Researcher: The target is a DinB-like domain-containing protein from Bacillaceae.

Its sequence is: MMNDGIMTLLSETFEGPKGNGSWFTESKPGSGLFGTIDLLSTEEASVLVEGVTIAAHTDHTRYHLWANNQLLEGKEQDFNWEESWKIGAVGNDEWEQIKNGLHREYLKMSEHISEEKNLKPSTATILISALAHAAYHLGAIRQMIKVVK

The starting minibinder is: GYYLVDEKRPRFEDEDGDYLEVTVLNFRDDNGKFARALLFYFSSGDERFLFLFLFFFDGKDFFFFFFSFN

Here is the predicted structure of the unmutated complex.
């Protein structure tokens, strides 16, 4: 039940609201991360807004999800958070690869949540942090689209 | 300064009385800039956790605080 709540909020953040209200997004379909980035051309994703691109935010969000998926899988990793911001302007293939990677890591996290029968505090910390981080970058990206479109 | 423009508080509870409550506070300042606070209150058995996130959408950073209560 609690993991269903986390999944509900994560799904809204990435996929957008399902028509019964919203907590993190606008009440409009497509206002989640996927809907937002799918509307952007490679050029729009590459525009610098105060020194950062939407492509950078998107890839950093992917990296953060990946890192938290590694923790959920019990894998020991050296994370390089500075390197997670390496993206600037992107080409068409690179933009598609970033978006596909984001979809892949979201799906992995959703499967981890669905497998959780009894949510422990340590697991909840990882999932809540990933959710809040994704929600932050969605908000940031949605402010940036007002400038790049 | 910032003033509150919206508040939402979804709550997710199981049969055993364990719950997650998320408070979403949206703020705007006089210049139209947005800020957001997320408060996750997680209660399971005798354990209680509060996760506080403060988002300021004029940069790429956010502030994170974690509190544990027994």
């Amino acid at each position: 039940m609690m993991n269903d709540g986390i999944m509900t909020l994560l799904s809204e953040t990435f996929e957008g609201p399902k028509g019964n209200g919203s907590w993190f997004t606008e009440s409009k379909p497509g206002s989640g991360l996927f809907g937002t980035i799918d509307l952007l051309s490679t050029e729009e994703a590459s525009v610098l807004v105060e020194g950062v691109t939407i492509a950078a935010h998107t890839d950093h969000t992917r990296y953060h999800l990946w890192a938290n998926n590694q923790l959920l899988e019990g894998k020991e990793q050296d994370f390089n958070w500075e390197e997670s911001w390496k993206i600037g302007a992107v080409g068409n293939d690179e933009w598609e690869q970033i978006k596909n990677g984001l979809h892949r890591e979201y799906l992995k996290m959703s499967e981890h949540i669905s497998e959780e029968k009894n949510l422990k505090p340590s697991t909840a910390t990882i999932l809540i942090s990933a959710l809040a981080h994704a929600a932050y970058h969605l908000g940031a990206i949605r402010q940036m689209i007002k400038v790049v479109k | 300064g910032y003033y509150l423009v919206d508040e939402k508080r979804p709550r997710f509870e199981d049969e055993d009385g364990d719950y997650l409550e998320v408070t979403v506070l949206n703020f705007r300042d006089d210049n139209g800039k947005f800020a957001r606070a997320l408060l996750f209150y997680f209660s399971s058995g005798d354990e209680r956790f509060l996760f506080l996130f403060l988002f300021f959408f004029d940069g790429k950073d956010f502030f994170f605080f974690f509190f544990s209560f027994n």

Modeller: All structures and outcomes here are computed predictions, not measurements.

Researcher: What happens when binder phenylalanine 57, in a loop, goes to isoleucine?

Modeller: That is predicted to diminish binding. Phe57 lies against the target's Tyr136, Gly139 and Ala140, and with isoleucine the binder cannot be placed reliably. Glycine and alanine leave a helix surface open, which probably suits a flat ring better than a branched side chain.

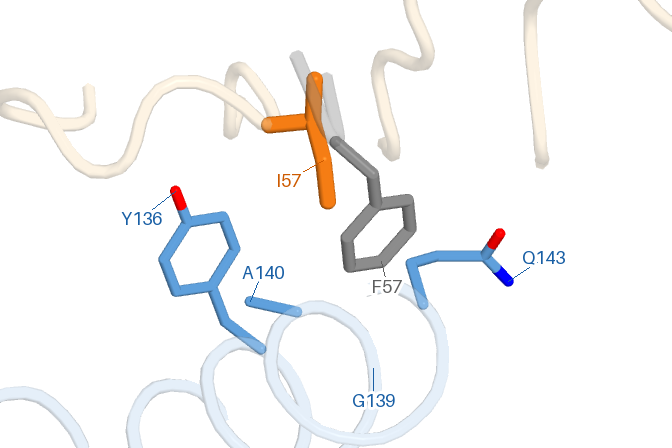
Phenylalanine 57 to isoleucine near target Tyr136, Gly139, Ala140 and Gln143, with the old side chain gray, the new one orange and target residues blue. In every panel, a dashed line is a polar contact in that particular model; some don't hold up in repeat predictions, and the text doesn't count them.

Researcher: And phenylalanine 51 to tyrosine, on the binder's fourth strand?

Modeller: Predicted affinity is higher. The ring keeps its contacts with target Thr125 and Ile128, and the tyrosine adds a hydrogen bond to Thr125. The hydroxyl seems to find a polar partner without costing any packing. This candidate becomes the working design.

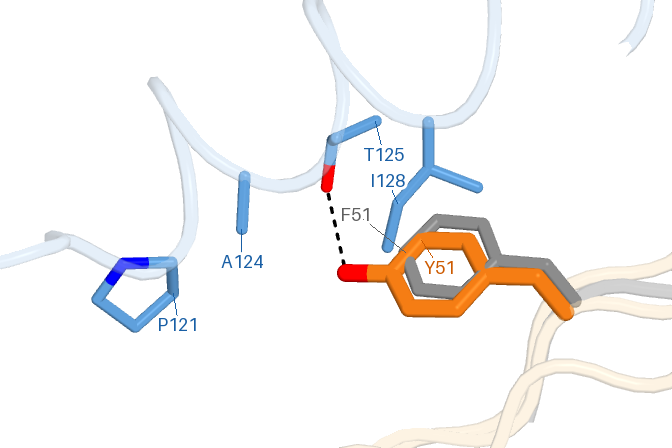
Phenylalanine 51 to tyrosine, with target Pro121, Ala124, Thr125 and Ile128.

Researcher: What about leucine 38 to tyrosine together with phenylalanine 40 to tyrosine, on the third strand?

Modeller: The pair is strongly disfavored by the calculation. Binder Leu38 meets target Phe24 and Ala132, while Phe40 meets target Ile128 and Leu131. With the tyrosines, no dependable complex emerges. Those target side chains offer a hydroxyl no partner, and position 38 also grows, but I cannot tell which substitution is responsible.

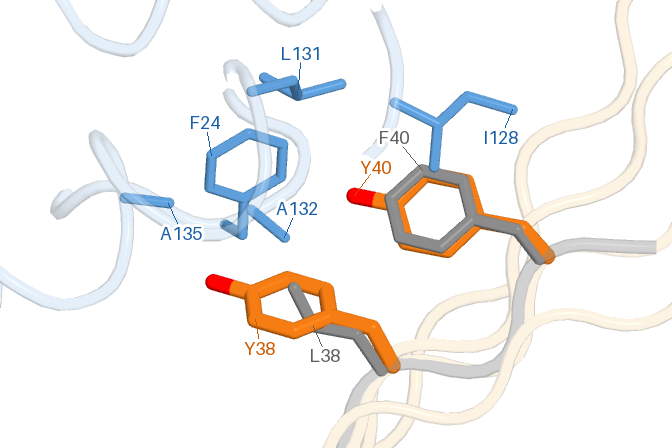
Leucine 38 to tyrosine and phenylalanine 40 to tyrosine, with target Phe24, Ile128, Leu131, Ala132 and Ala135.

Researcher: How does phenylalanine 49 to valine fare, on the fourth strand?

Modeller: It is expected to be a weaker binder. Phe49 rests on target Pro121, which the shorter valine only grazes. Binder Glu47 picks up that proline, but binder Val24 loses target Phe24, and a backbone hydrogen bond from binder Asp61 to target Tyr136 disappears. Aromatic rings stack well on proline, so the ring is probably missed.

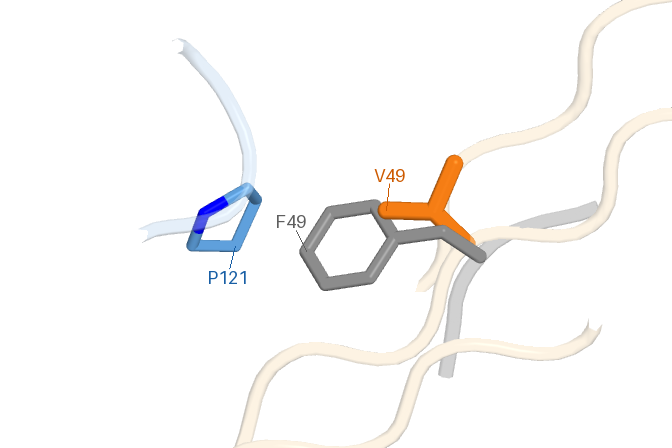
Phenylalanine 49 to valine, with target Pro121.

Researcher: And phenylalanine 66 to lysine, on the fifth strand?

Modeller: This substitution is predicted to be beneficial, and it is carried forward. Phe66 hardly reaches target Thr125, whereas the flexible lysine hydrogen-bonds to it, plausibly a better use of the position. Elsewhere, binder Phe12 gains target Thr8, while binder Leu20 and Lys60 lose target Met2 and Val52, respectively.

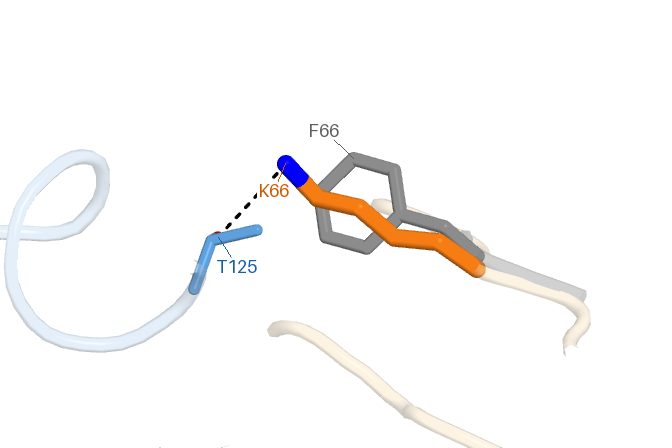
Phenylalanine 66 to lysine, with target Thr125.

Researcher: What does leucine 20 to valine do, on the second strand?

Modeller: Predicted affinity is much lower. Leu20 sits against target Ile6, and with valine the binder's placement becomes uncertain. Both residues are hydrophobic, so the likely issue is shape: valine is shorter and branches closer to the backbone.

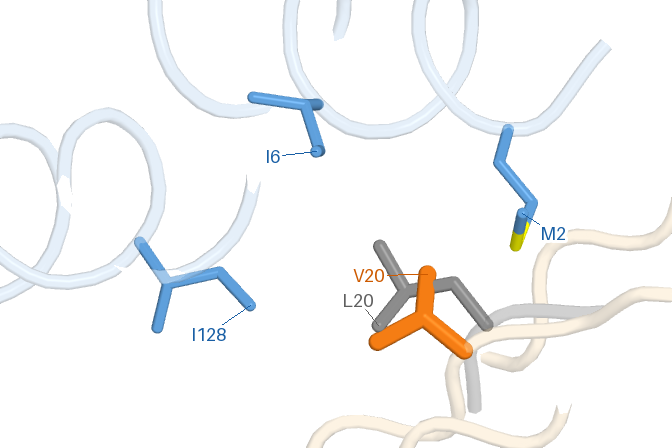
Leucine 20 to valine, with target Met2, Ile6 and Ile128.

Researcher: Suppose phenylalanine 42 goes to tyrosine and phenylalanine 53 to leucine.

Modeller: That candidate is expected to be a far weaker binder. Phe42, on the third strand, contacts target Met2, Leu119 and Ala124. Phe53, on the fourth, covers target Ile128, Ser129 and Ala132. The altered binder has no trustworthy modelled position. A hydroxyl in nonpolar surroundings or the loss of a ring could be the cause, and the pair does not separate them.

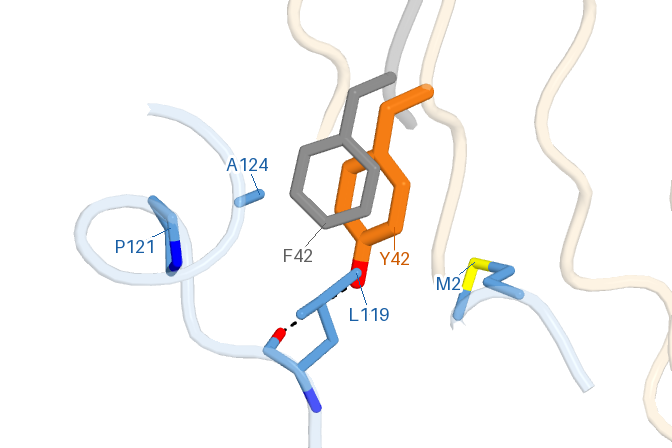
Phenylalanine 42 to tyrosine, with target Met2, Leu119, Pro121 and Ala124.

Researcher: What about phenylalanine 57 to histidine?

Modeller: It is predicted to be severely deleterious. As with isoleucine, no reliable arrangement replaces the one in which Phe57 covers target Tyr136, Gly139 and Ala140. Histidine is flat but smaller and polar, while isoleucine is nonpolar but not flat. I infer that this patch prefers a large ring with both properties.

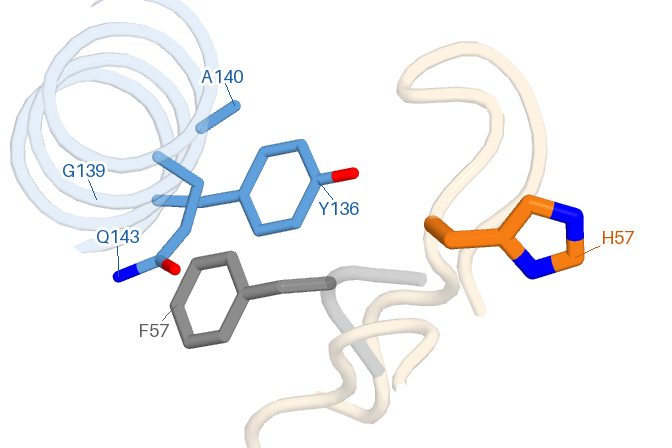
Phenylalanine 57 to histidine, with target Tyr136, Gly139, Ala140 and Gln143.

Researcher: And proline 10 to alanine, on the first strand?

Modeller: That is predicted to boost binding greatly, giving a new working design. Either residue contacts target Trp23, so the differences lie nearby. Binder Glu13 forms a backbone-to-backbone hydrogen bond with target Met1, binder Asp14 bonds to the backbone of target Met2, and binder Lys8 gains target Ser22. Meanwhile, binder Phe12 loses target Thr8 and Leu9, and binder Val22 loses target Phe24. Proline restricts the backbone and lacks an amide hydrogen, so removing it may let the strand settle against the target's N-terminus.

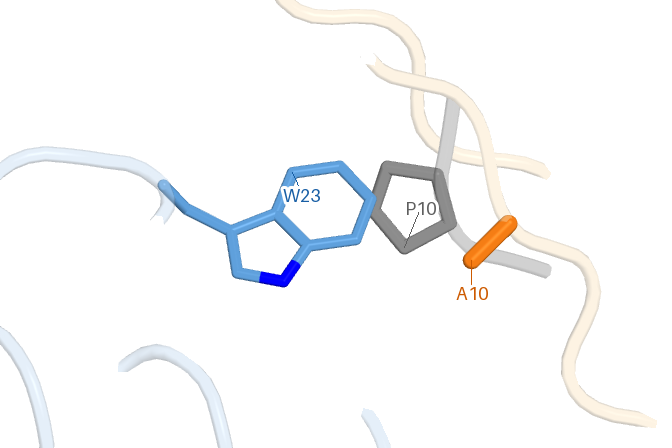
Proline 10 to alanine, with target Trp23.

Researcher: How about phenylalanine 53 to isoleucine?

Modeller: It is predicted to be neutral and is not kept. Isoleucine holds target Ala132 but gives up Ile128 and Ser129. Binder Phe12, Arg36 and Phe40 gain target Asp4, Phe24 and Leu9, respectively, while binder Leu38 loses target Phe24. These shifts may offset one another, and the ring appears dispensable here.

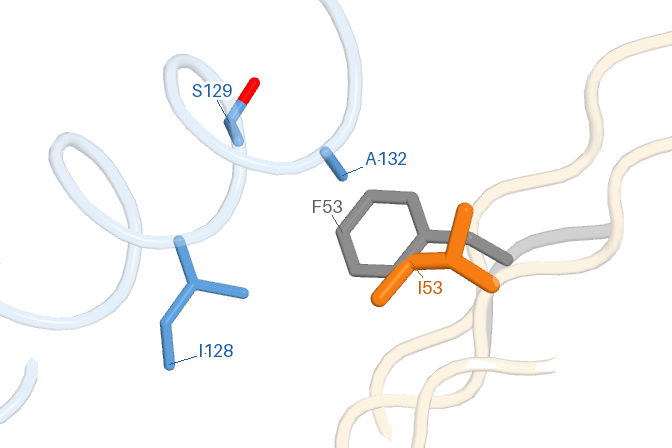
Phenylalanine 53 to isoleucine, with target Ile128, Ser129 and Ala132.

Researcher: And tyrosine 19 to phenylalanine, on the second strand?

Modeller: Predicted affinity is essentially unchanged, so Tyr19 stays. Both rings only brush target Met2, which suggests the hydroxyl contributes little. Binder Val22 loses target Trp23 at no evident cost.

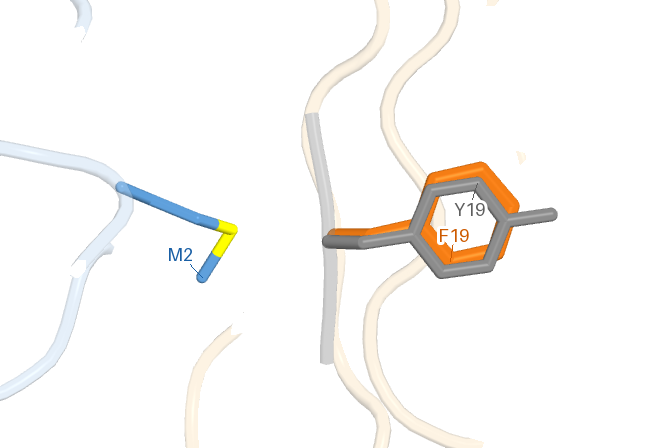
Tyrosine 19 to phenylalanine, with target Met2.

Researcher: What happens with phenylalanine 53 to glutamine?

Modeller: The calculation heavily disfavors it. Like isoleucine, glutamine keeps target Ala132 and loses Ile128 and Ser129. This time, though, binder Tyr51 loses both its packing and its hydrogen bond with target Thr125, and binder Phe49 leaves target Pro121. New contacts from binder Glu47, Tyr51 and Phe57, to target Pro121, Ala132 and Gln143 respectively, do not compensate. A polar amide on this largely hydrophobic surface probably unsettles the strand.

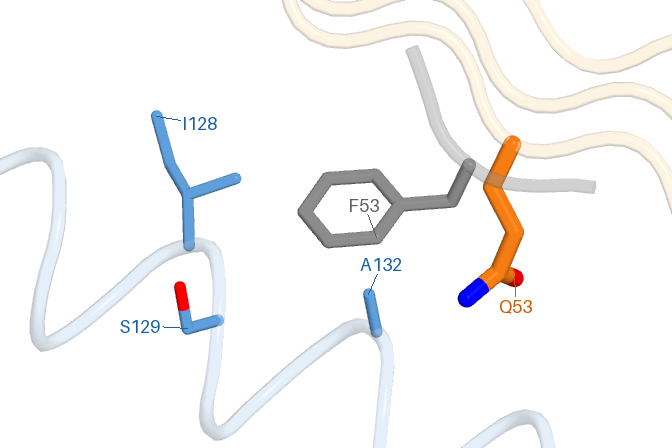
Phenylalanine 53 to glutamine, with target Ile128, Ser129 and Ala132.

Researcher: And leucine 20 to phenylalanine?

Modeller: This is predicted to diminish binding. Leu20 now contacts target Met2 and Ile6, and the ring extends to Gly5 and Leu9 as well. However, binder Glu13 loses its backbone bond with target Met1, and binder Lys8 and Val22 lose target Ser22 and Trp23. The extra bulk may push neighbors out of place. Taken with valine, this suggests leucine is about the size that fits.

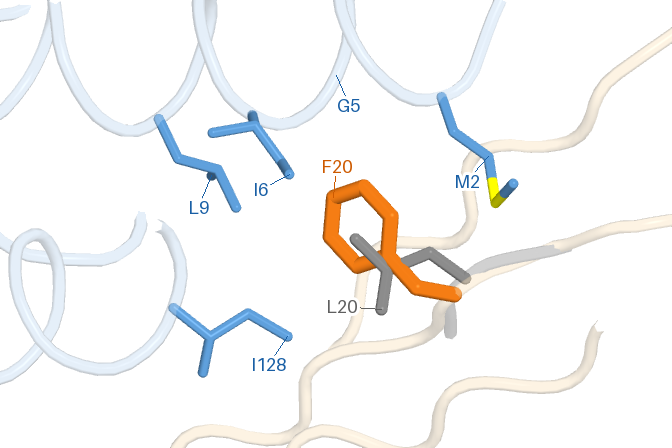
Leucine 20 to phenylalanine, with target Met2, Gly5, Ile6, Leu9 and Ile128.

Researcher: What about serine 43 to lysine with aspartate 61 to lysine, on the third and fifth strands?

Modeller: The pair is favored by the calculation, and both join the working design. The contacts do not explain why. Position 43 makes no lasting target contact before or after, position 61 only skims target Tyr136 either way, and binder Lys8 loses its packing against target Ser22. The binder becomes more positive, but neither substitution can be credited alone.

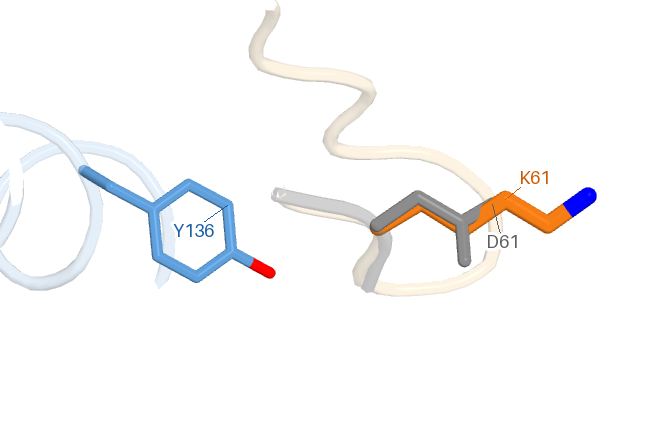
Aspartate 61 to lysine, with target Tyr136.

Researcher: And leucine 20 to phenylalanine combined with valine 24 to asparagine, both on the second strand?

Modeller: Predicted affinity is far lower. Phe20 again adds target Gly5 and Leu9. Binder Val24 contacts target Trp23 and Phe24, whereas asparagine keeps Trp23, hydrogen-bonds to its backbone and loses Phe24. Binder Asp14 loses its bond and packing with target Met2, though binder Lys60 regains target Val52. The drop exceeds that for Phe20 alone, hinting that asparagine adds a cost, but the working design has changed in between.

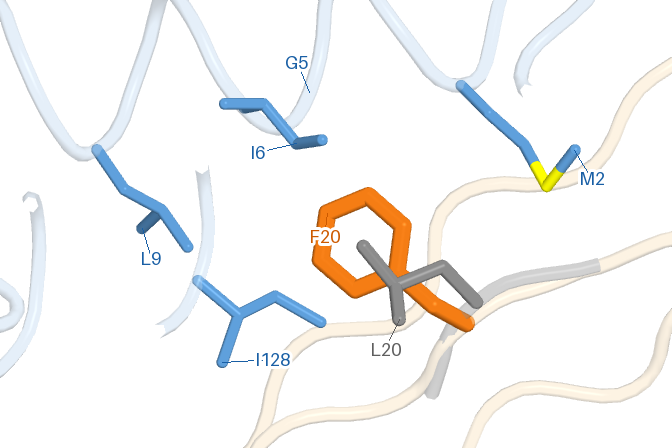
Leucine 20 to phenylalanine, with target Met2, Gly5, Ile6, Leu9 and Ile128.

Researcher: What does lysine 61 to glutamate do?

Modeller: It is predicted to be neutral, and Lys61 remains. Either side chain makes only marginal contact with target Tyr136, while binder Lys60 gains a hydrogen bond to the backbone of target Glu50. Since reversing the charge matters so little, a positive charge at 61 is unlikely to explain the earlier gain.

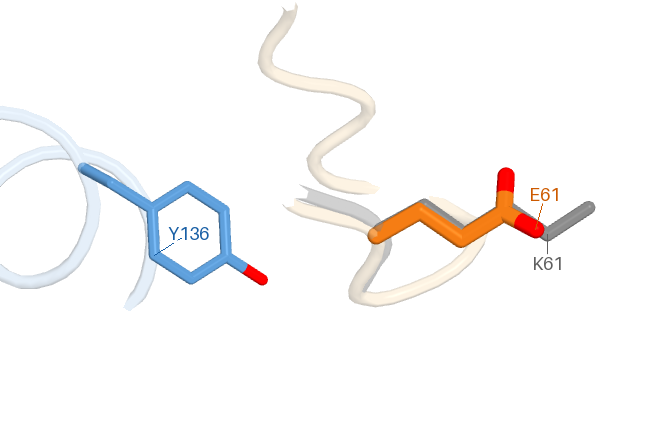
Lysine 61 to glutamate, with target Tyr136.

Researcher: And tyrosine 19 to tryptophan?

Modeller: Binding is predicted to stay about the same, so it is not adopted. The larger ring still scarcely meets target Met2. Binder Lys8 and Ser44 gain target Ser22 and Pro121 without apparent benefit. Position 19 seems indifferent among these aromatic residues.

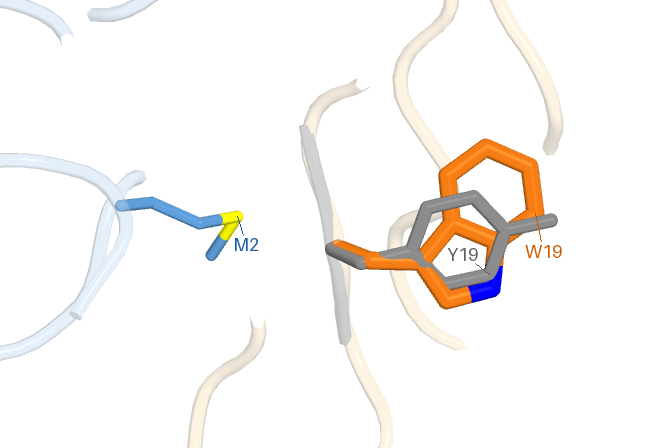
Tyrosine 19 to tryptophan, with target Met2.

Researcher: Which design comes out best overall?

Modeller: The one carrying proline 10 to alanine, serine 43 to lysine, phenylalanine 51 to tyrosine, aspartate 61 to lysine and phenylalanine 66 to lysine. It is expected to be a much stronger binder than the start, and its interface is modelled with confidence.

Its sequence is: GYYLVDEKRARFEDEDGDYLEVTVLNFRDDNGKFARALLFYFKSGDERFLYLFLFFFDGKKFFFFKFSFN

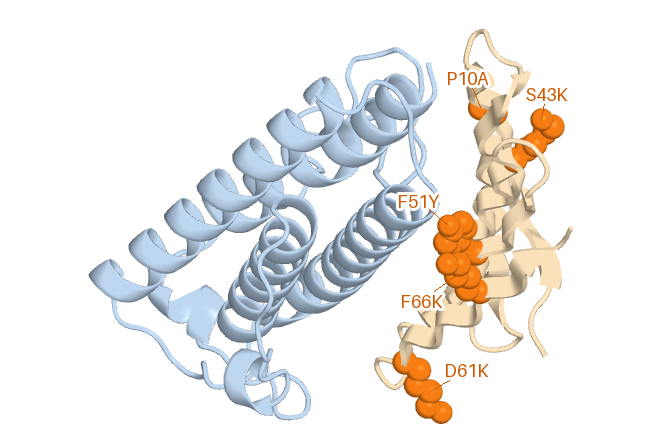
The whole final complex, with the target pale blue, the binder pale orange and side chains that differ from the start as orange spheres.

Researcher: What does this target want from a binder?

Modeller: The predictions favor a mostly hydrophobic sheet laid over the target's helices. On the binder, they favor phenylalanine at 57 over target Tyr136, Gly139 and Ala140, phenylalanine at 49 on target Pro121, and leucine at 20 against target Met2 and Ile6. Position 53, over target Ala132, takes phenylalanine or isoleucine. Binder Val24, Leu38, Phe40 and Phe42 also line the interface and seem best left nonpolar, though the evidence comes only from paired substitutions.

Polar groups are favored at binder Tyr51 and Lys66, which both hydrogen-bond to target Thr125. Alanine at binder position 10 brings the largest predicted gain, apparently by letting Glu13 and Asp14 bond to the target's N-terminal backbone. Lys43 and Lys61 are favored as a pair for unclear reasons, while positions 19 and 61 tolerate some variation.

The predictions argue against proline at 10, smaller or bulkier residues at 20, giving up the phenylalanines at 49 and 57, and polar side chains on the hydrophobic patches, even when they add a hydrogen bond.